Researcher: The target is a DUF6950 domain-containing protein from Bosea spartocytisi, possibly a single domain of it: MTLADYLRDGAARPFAWDACDCCSWACAWVMLRRGVDPSQPWRGRYRTARGAIRQIRRAGGDFLDVVSKAMAAAGLVETSEPQSGDVGLVQTPAGLALAIRTPLGWAAKAERGIAAAPFRCLRAWSV

The starting nanobody, numbered sequentially along the chain, is: EVQLVESGGGLVQAGGSLRLSCVASGIISRNHLLAWYRQPPGNERDWVATIFRSITNYADSVKGRFTVSRDNAKNTLYLQMNSLEPEDTATYYCWDRRYNIWGQGTLVTVSS

Computed backbone of the complex, before any changes:
């Protein structure tokens, strides 16, 4: 399984809250690579957990802290020099999103596939 | 509500093979990320293998010996285990990421 294959699959599929969203997509990549899913604590609470995450993001609250705690609990180490395949919380025009590092920037799940650009990265983790 | 039930565990000699099954009581589609974990006696649950669509990955300790596969028509996840070693002795669990549910486990014992 390669990063290129995963990006191709993400580009071919539309956004869906219960199957592929901006946080779930990157966390599934971590699961595929490392055998740990950082989003597992809030999966199974779809209607409530998704709503809560969305509200925190809108309010400008501690979404970075929530994601950072989840990454730490999953055993992922923070990195200041992300490599291809690492995961980061990045600023997109649609708000904060978990994205996967590529040679040209960051790939985040978007409504009609993936959006790839040199988004500003707030924090990144080695995968 | 969906339940997962593992089967196929048992006692096997080192070098032998087993095939584990995980049957879901509900639909598991190709869009579900499914995984096998194992818990050796007295230890934490360790990741073994993942399957998502046609993408698979394995823990280093099982690469080349284990193969994960799925049959969506039967709502079943499989783990083919070859060249078994005593260190593979564990209770094996399947996990469906979408539902965030675990099976009850099936014990595999590998004797030398």
């Amino acid at each position: 399984m390669t990063l290129a294959d995963y990006l191709r699959d993400g580009a071919a599929r539309p956004f869906a809250w219960d199957a592929c969203d901006c946080c779930s997509w990157a966390c599934a990549w971590v699961m595929l690579r490392r055998g740990v899913d950082p989003s597992q604590p809030w999966r199974g609470r779809y209607r409530t957990a998704r709503g809560a995450i969305r509200q925190i993001r809108r309010a400008g609250g501690d979404f970075l802290d929530v994601v950072s705690k989840a990454m730490a609990a999953a055993g992922l180490v923070e990195t200041s020099e992300p490599q291809s395949g690492d995961v980061g919380l990045v600023q997109t025009p649609a708000g904060l999103a978990l994205a996967i590092r590529t040679p040209l920037g960051w790939a985040a799940k978007a409504e009609r596939g993936i959006a790839a650009a040199p988004f500003r990265c707030l924090r990144a983790w080695s995968v | 509500e969906v339940q997962l039930v593992e089967s196929g565990g048992g006692l096997v000699q080192a070098g032998g093979s087993l095939r584990l099954s995980c049957v879901a009581s509900g639909i598991i589609s190709r869009n579900h990320l499914l995984a096998w974990y194992r818990q050796p006696p007295g230890n934490e649950r360790d990741w073994v293998a993942t399957i998502f669509r046609s993408i698979t990955n394995y823990a280093d300790s099982v690469k080349g010996r284990f193969t994960v596969s799925r049959d969506n028509a039967k709502n079943t996840l499989y783990l083919q285990m070859n060249s078994l070693e005593p260190e593979d002795t564990a209770t094996y669990y399947c996990w469906d990421r979408r539902y965030n549910i675990w099976g009850q486990g099936t014990l595999v014992t590998v004797s030398s």

Modeller: All structures and outcomes here are computed predictions, and real binding may differ.

Researcher: What does N100->S in the binder's CDR3 do?

Modeller: Predicted binding is weaker. N100 hydrogen-bonds to the target's Q40 and the backbone of R43. Serine may be too short to reach them, and this candidate has no reliable pose.

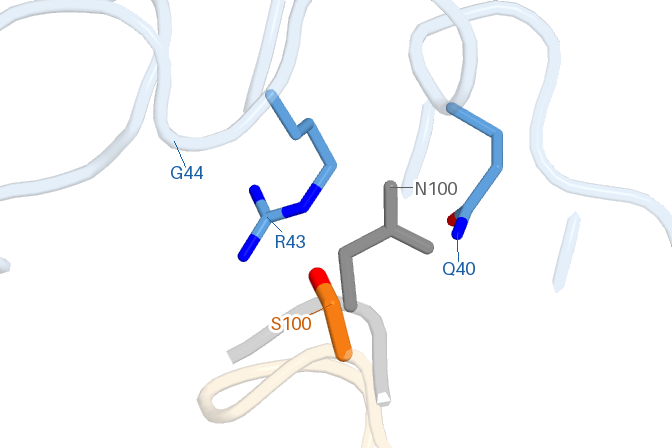
N100->S near target Q40, R43 and G44, with the old side chain gray, the new one orange and target residues blue. Each close-up shows one of several predicted models, with close polar atoms joined by dashes; the description keeps to bonds found in a majority of the models.

Researcher: And L33->F in CDR1?

Modeller: Predicted affinity falls. L33 lies against A28, M31 and L32 on a target helix. The phenylalanine candidate cannot be placed confidently, perhaps because its ring crowds that hydrophobic patch.

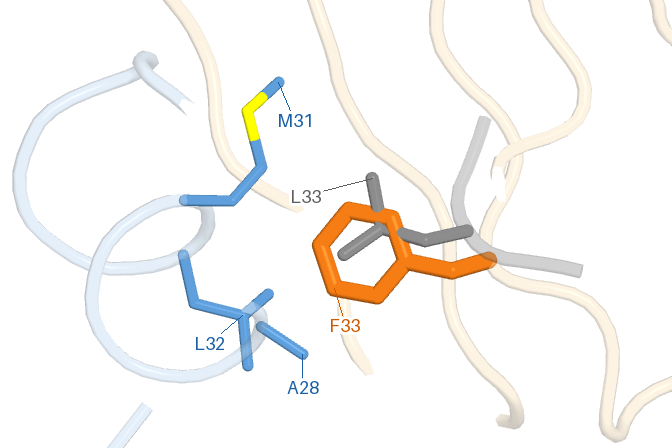
L33->F beside target A28, M31 and L32.

Researcher: What about I55->L and T56->S in CDR2, together with R98->N in CDR3?

Modeller: The modelled interaction gets stronger, making this the parent sequence. I55 touches only target M1, whereas leucine, branching farther from the backbone, also reaches D5, Y6, D9 and L32. Position 56 stays peripheral, and N98 gives up arginine's salt bridge to target D18. The broader packing may outweigh that loss, but no change is tested alone.

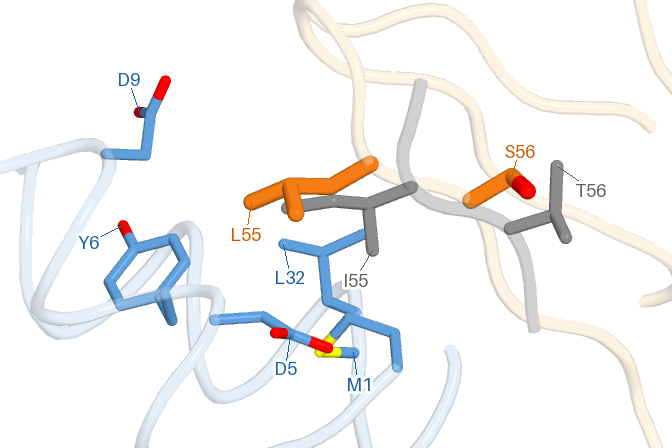
I55->L and T56->S with target M1, D5, Y6, D9 and L32.

Researcher: How does S56->G fare?

Modeller: It is predicted to be deleterious. S56 only grazes target M1 and L32, but with glycine, the neighbouring binder L55 loses its packing on target Y6, D9 and L32. A more flexible backbone may hold that leucine less well.

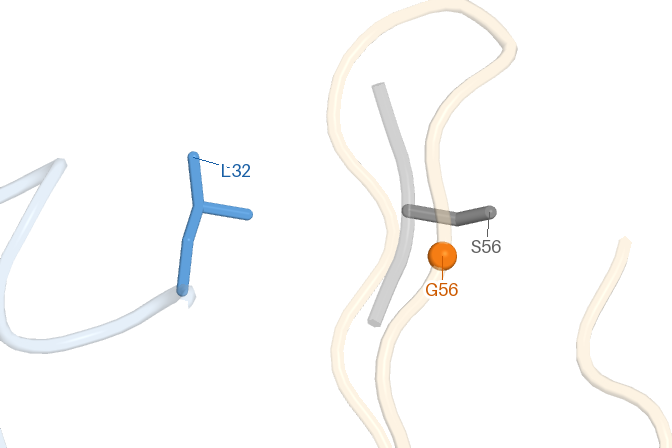
S56->G near target L32.

Researcher: What happens with R97->Q in CDR3?

Modeller: Predicted binding is much weaker. R97 forms a salt bridge with target D37, hydrogen-bonds to S24 and rests against A28. Glutamine is shorter and uncharged, so it probably cannot replace this network, and no dependable pose emerges.

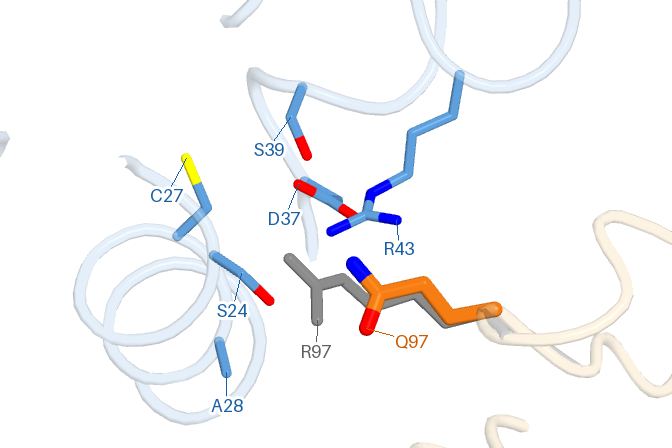
R97->Q overlaid on the parent's pose, with target S24, C27, A28, D37, S39 and R43.

Researcher: And R53->K in CDR2?

Modeller: The predicted effect is negative. Lysine keeps the salt bridge to target D9, but its positive charge sits near target R13, and binder L55 loses contact with D9. Either could contribute.

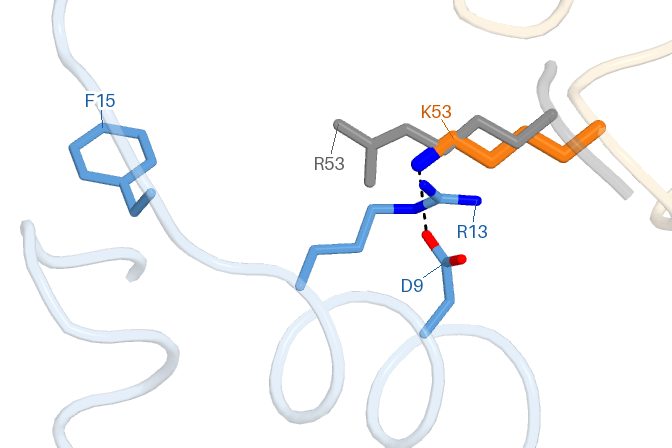
R53->K with target D9, R13 and F15.

Researcher: What does N57->R in the same loop do?

Modeller: Predicted affinity falls sharply. N57 touches target M1 and hydrogen-bonds to the backbone of L32. The arginine candidate has no trustworthy pose; a long, charged side chain may not fit where the compact amide does.

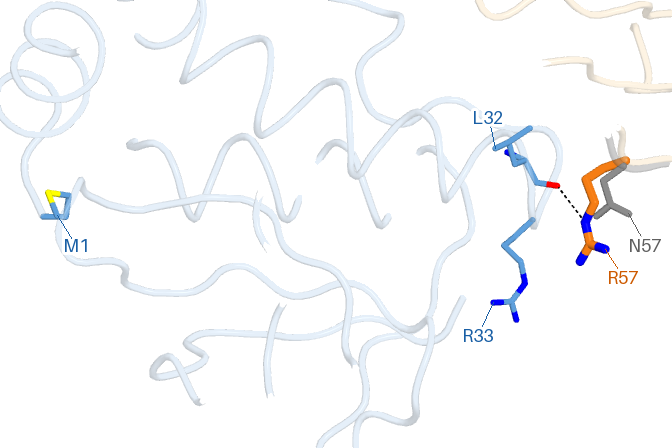
N57->R near target M1, L32 and R33.

Researcher: How about L33->Y?

Modeller: The modelled interaction gets much weaker. The parent's leucine contacts target A28 and M31, and tyrosine, like phenylalanine, leaves the pose uncertain. Both results suggest too little room for a ring, and burying a hydroxyl may add to the cost.

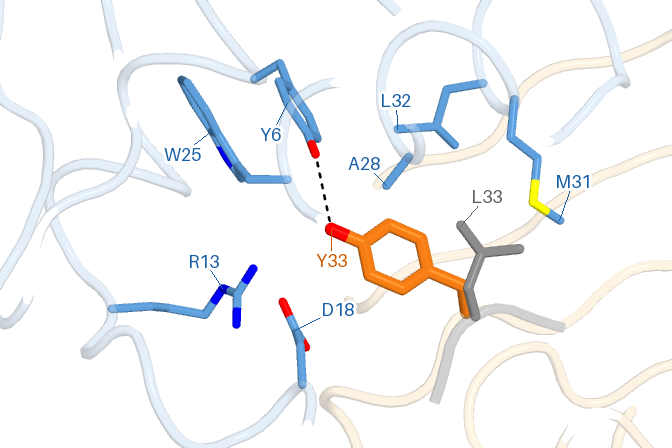
L33->Y amid target Y6, R13, D18, W25, A28, M31 and L32.

Researcher: And N100->Y?

Modeller: Predicted binding weakens. In this parent, N100 only brushes target Q40 and R43. Tyrosine hydrogen-bonds to Q40 and lies against Q40 and G44, so it appears to gain contact. These contacts do not explain the outcome.

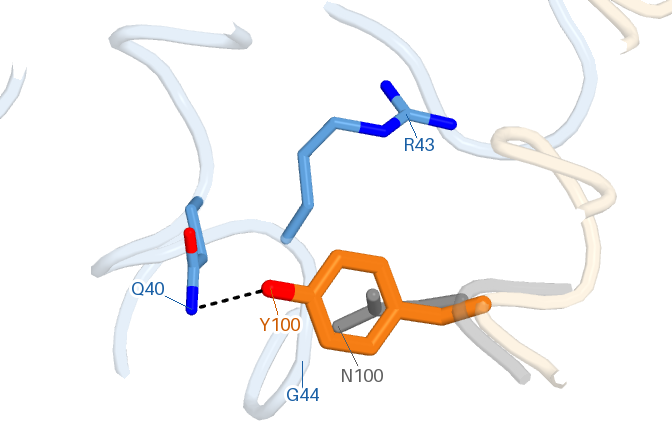
N100->Y beside target Q40, R43 and G44.

Researcher: What comes of R30->D in CDR1?

Modeller: Predicted affinity rises, and this becomes the parent sequence. R30 places a positive charge near target R13. Aspartate makes no lasting contact, so the likely benefit is relief from repulsion. Elsewhere, binder F52 gains packing on target F15, and binder R53 a hydrogen bond to the backbone of target P14.

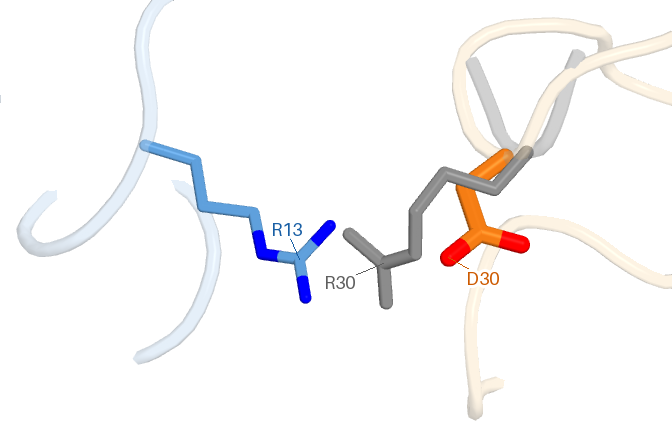
R30->D near target R13.

Researcher: And R53->H?

Modeller: It is predicted to be beneficial, and the parent sequence now includes it. Arginine pairs with target D9 but also lies against the like-charged R13. Histidine gives up the salt bridge and the P14 bond, yet touches and hydrogen-bonds to both D9 and R13. Being mostly neutral, it plausibly suits these opposite charges better than arginine or lysine. Binder F52 also trades contact with target F15 for A28.

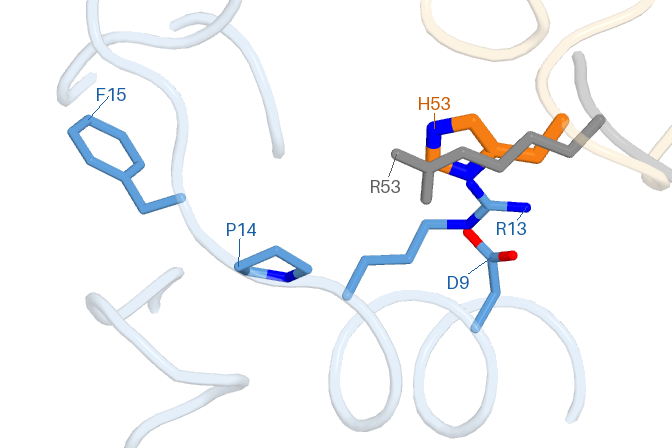
R53->H with target D9, R13, P14 and F15.

Researcher: What does T50->Y in CDR2 do?

Modeller: The predicted effect is strongly negative. The small threonine sits against target L32. Tyrosine may be too bulky there, although without a reliable pose that is only an inference.

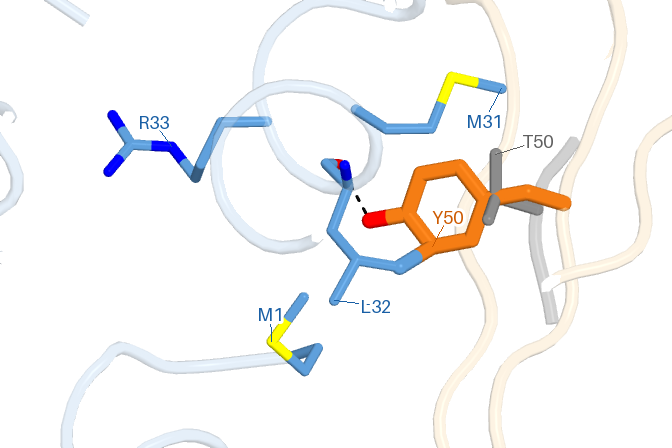
T50->Y near target M1, M31, L32 and R33.

Researcher: And T50->D?

Modeller: Predicted binding is far weaker here too, again with no settled pose. Aspartate is small, but would put a charge against the hydrophobic target L32. Together, the two candidates suggest this position needs something both compact and uncharged.

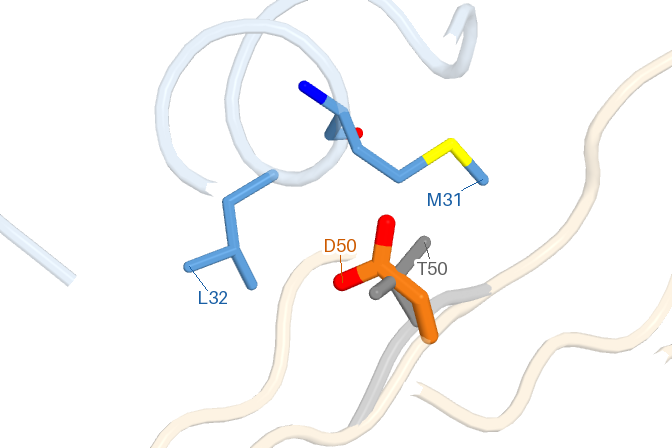
T50->D overlaid on the parent's pose, with target M31 and L32.

Researcher: How does F52->N in CDR2 fare?

Modeller: Predicted affinity drops. The phenylalanine ring spans target Y6, A28 and L32, while asparagine keeps only L32, and binder L55 loses its own contact with that residue. Binder D30 gains a salt bridge to target R13, and binder R97 a hydrogen bond to target S24, but these apparently cannot replace the hydrophobic packing.

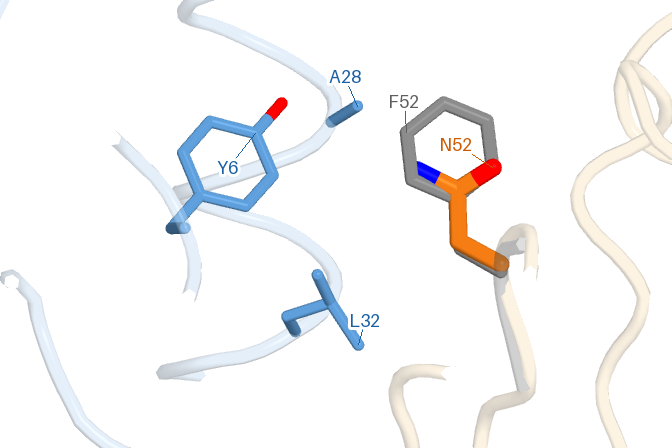
F52->N with target Y6, A28 and L32.

Researcher: What about F52->P?

Modeller: The modelled interaction becomes far weaker, and the binder's placement is uncertain. Proline removes the ring that covers target Y6, A28 and L32, and its constrained backbone may also distort the loop.

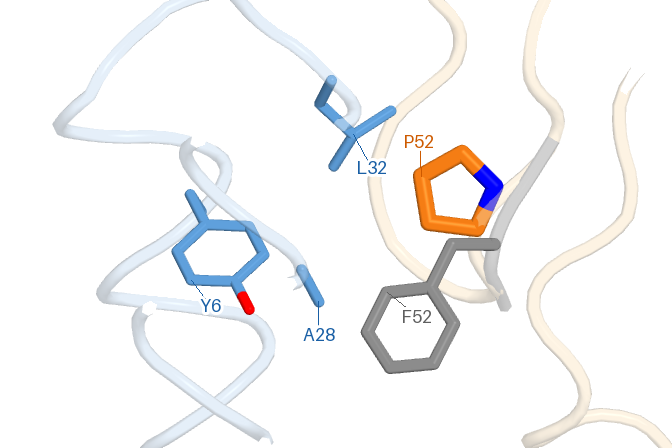
F52->P overlaid on the parent's pose, with target Y6, A28 and L32.

Researcher: And W95->T, R97->Y and N100->Q together in CDR3?

Modeller: The combination is predicted to be strongly deleterious. In the parent, W95 covers target M31, D37 and Q40, R97 forms the salt bridge to D37, and N100 bonds to the backbone of Q40 and R43. The candidate has no credible pose. Losing the large ring and the positive charge could each matter, but their shares cannot be separated.

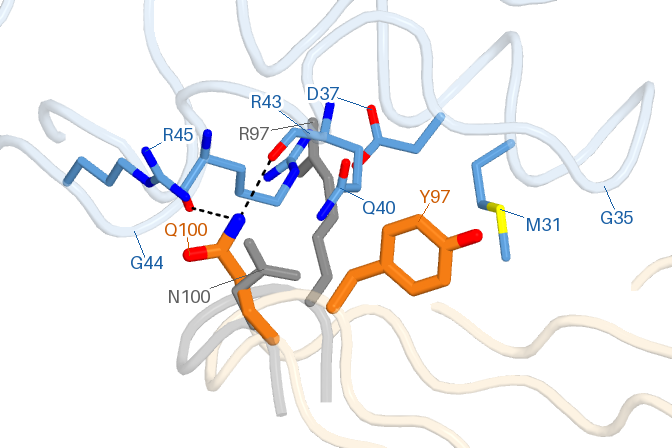
R97->Y and N100->Q with target M31, G35, D37, Q40, R43, G44 and R45.

Researcher: Which design is best overall?

Modeller: The one carrying R30->D, R53->H, I55->L, T56->S and R98->N. Its predicted binding is far stronger than the starting design's, and its interface is modelled with confidence.

Its sequence is: EVQLVESGGGLVQAGGSLRLSCVASGIISDNHLLAWYRQPPGNERDWVATIFHSLSNYADSVKGRFTVSRDNAKNTLYLQMNSLEPEDTATYYCWDRNYNIWGQGTLVTVSS

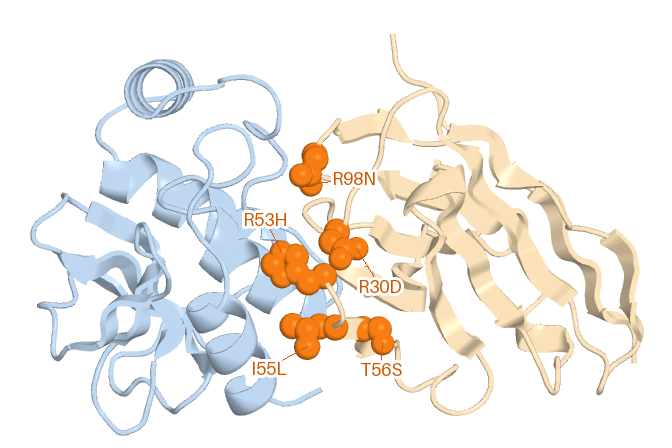
The final complex, with the target pale blue, the binder pale orange and side chains that differ from the start as orange spheres.

Researcher: What does this target want from a binder?

Modeller: The predictions favor closely fitted cover for its helical patch of Y6, A28, M31 and L32. On the binder, that means leucine at 33, a compact, uncharged residue at 50, an aromatic ring at 52 and probably leucine at 55. Binder W95 and the framework residues Y37 and W47 extend the interface across target M31 to Q40, though none is changed on its own.

Around that core, they favor arginine at binder position 97 to pair with target D37, and asparagines at 57 and 100 to hydrogen-bond to the target's backbone. Near target R13, they prefer aspartate at binder position 30 and histidine at 53, which also engages target D9.

The binder changes they disfavor include rings at 33 or 50, negative charge at 50, loss of the ring at 52, glycine at 56, arginine at 57 and loss of the arginine at 97. Positive charge close to target R13 also looks best avoided, even when it brings a salt bridge to D9.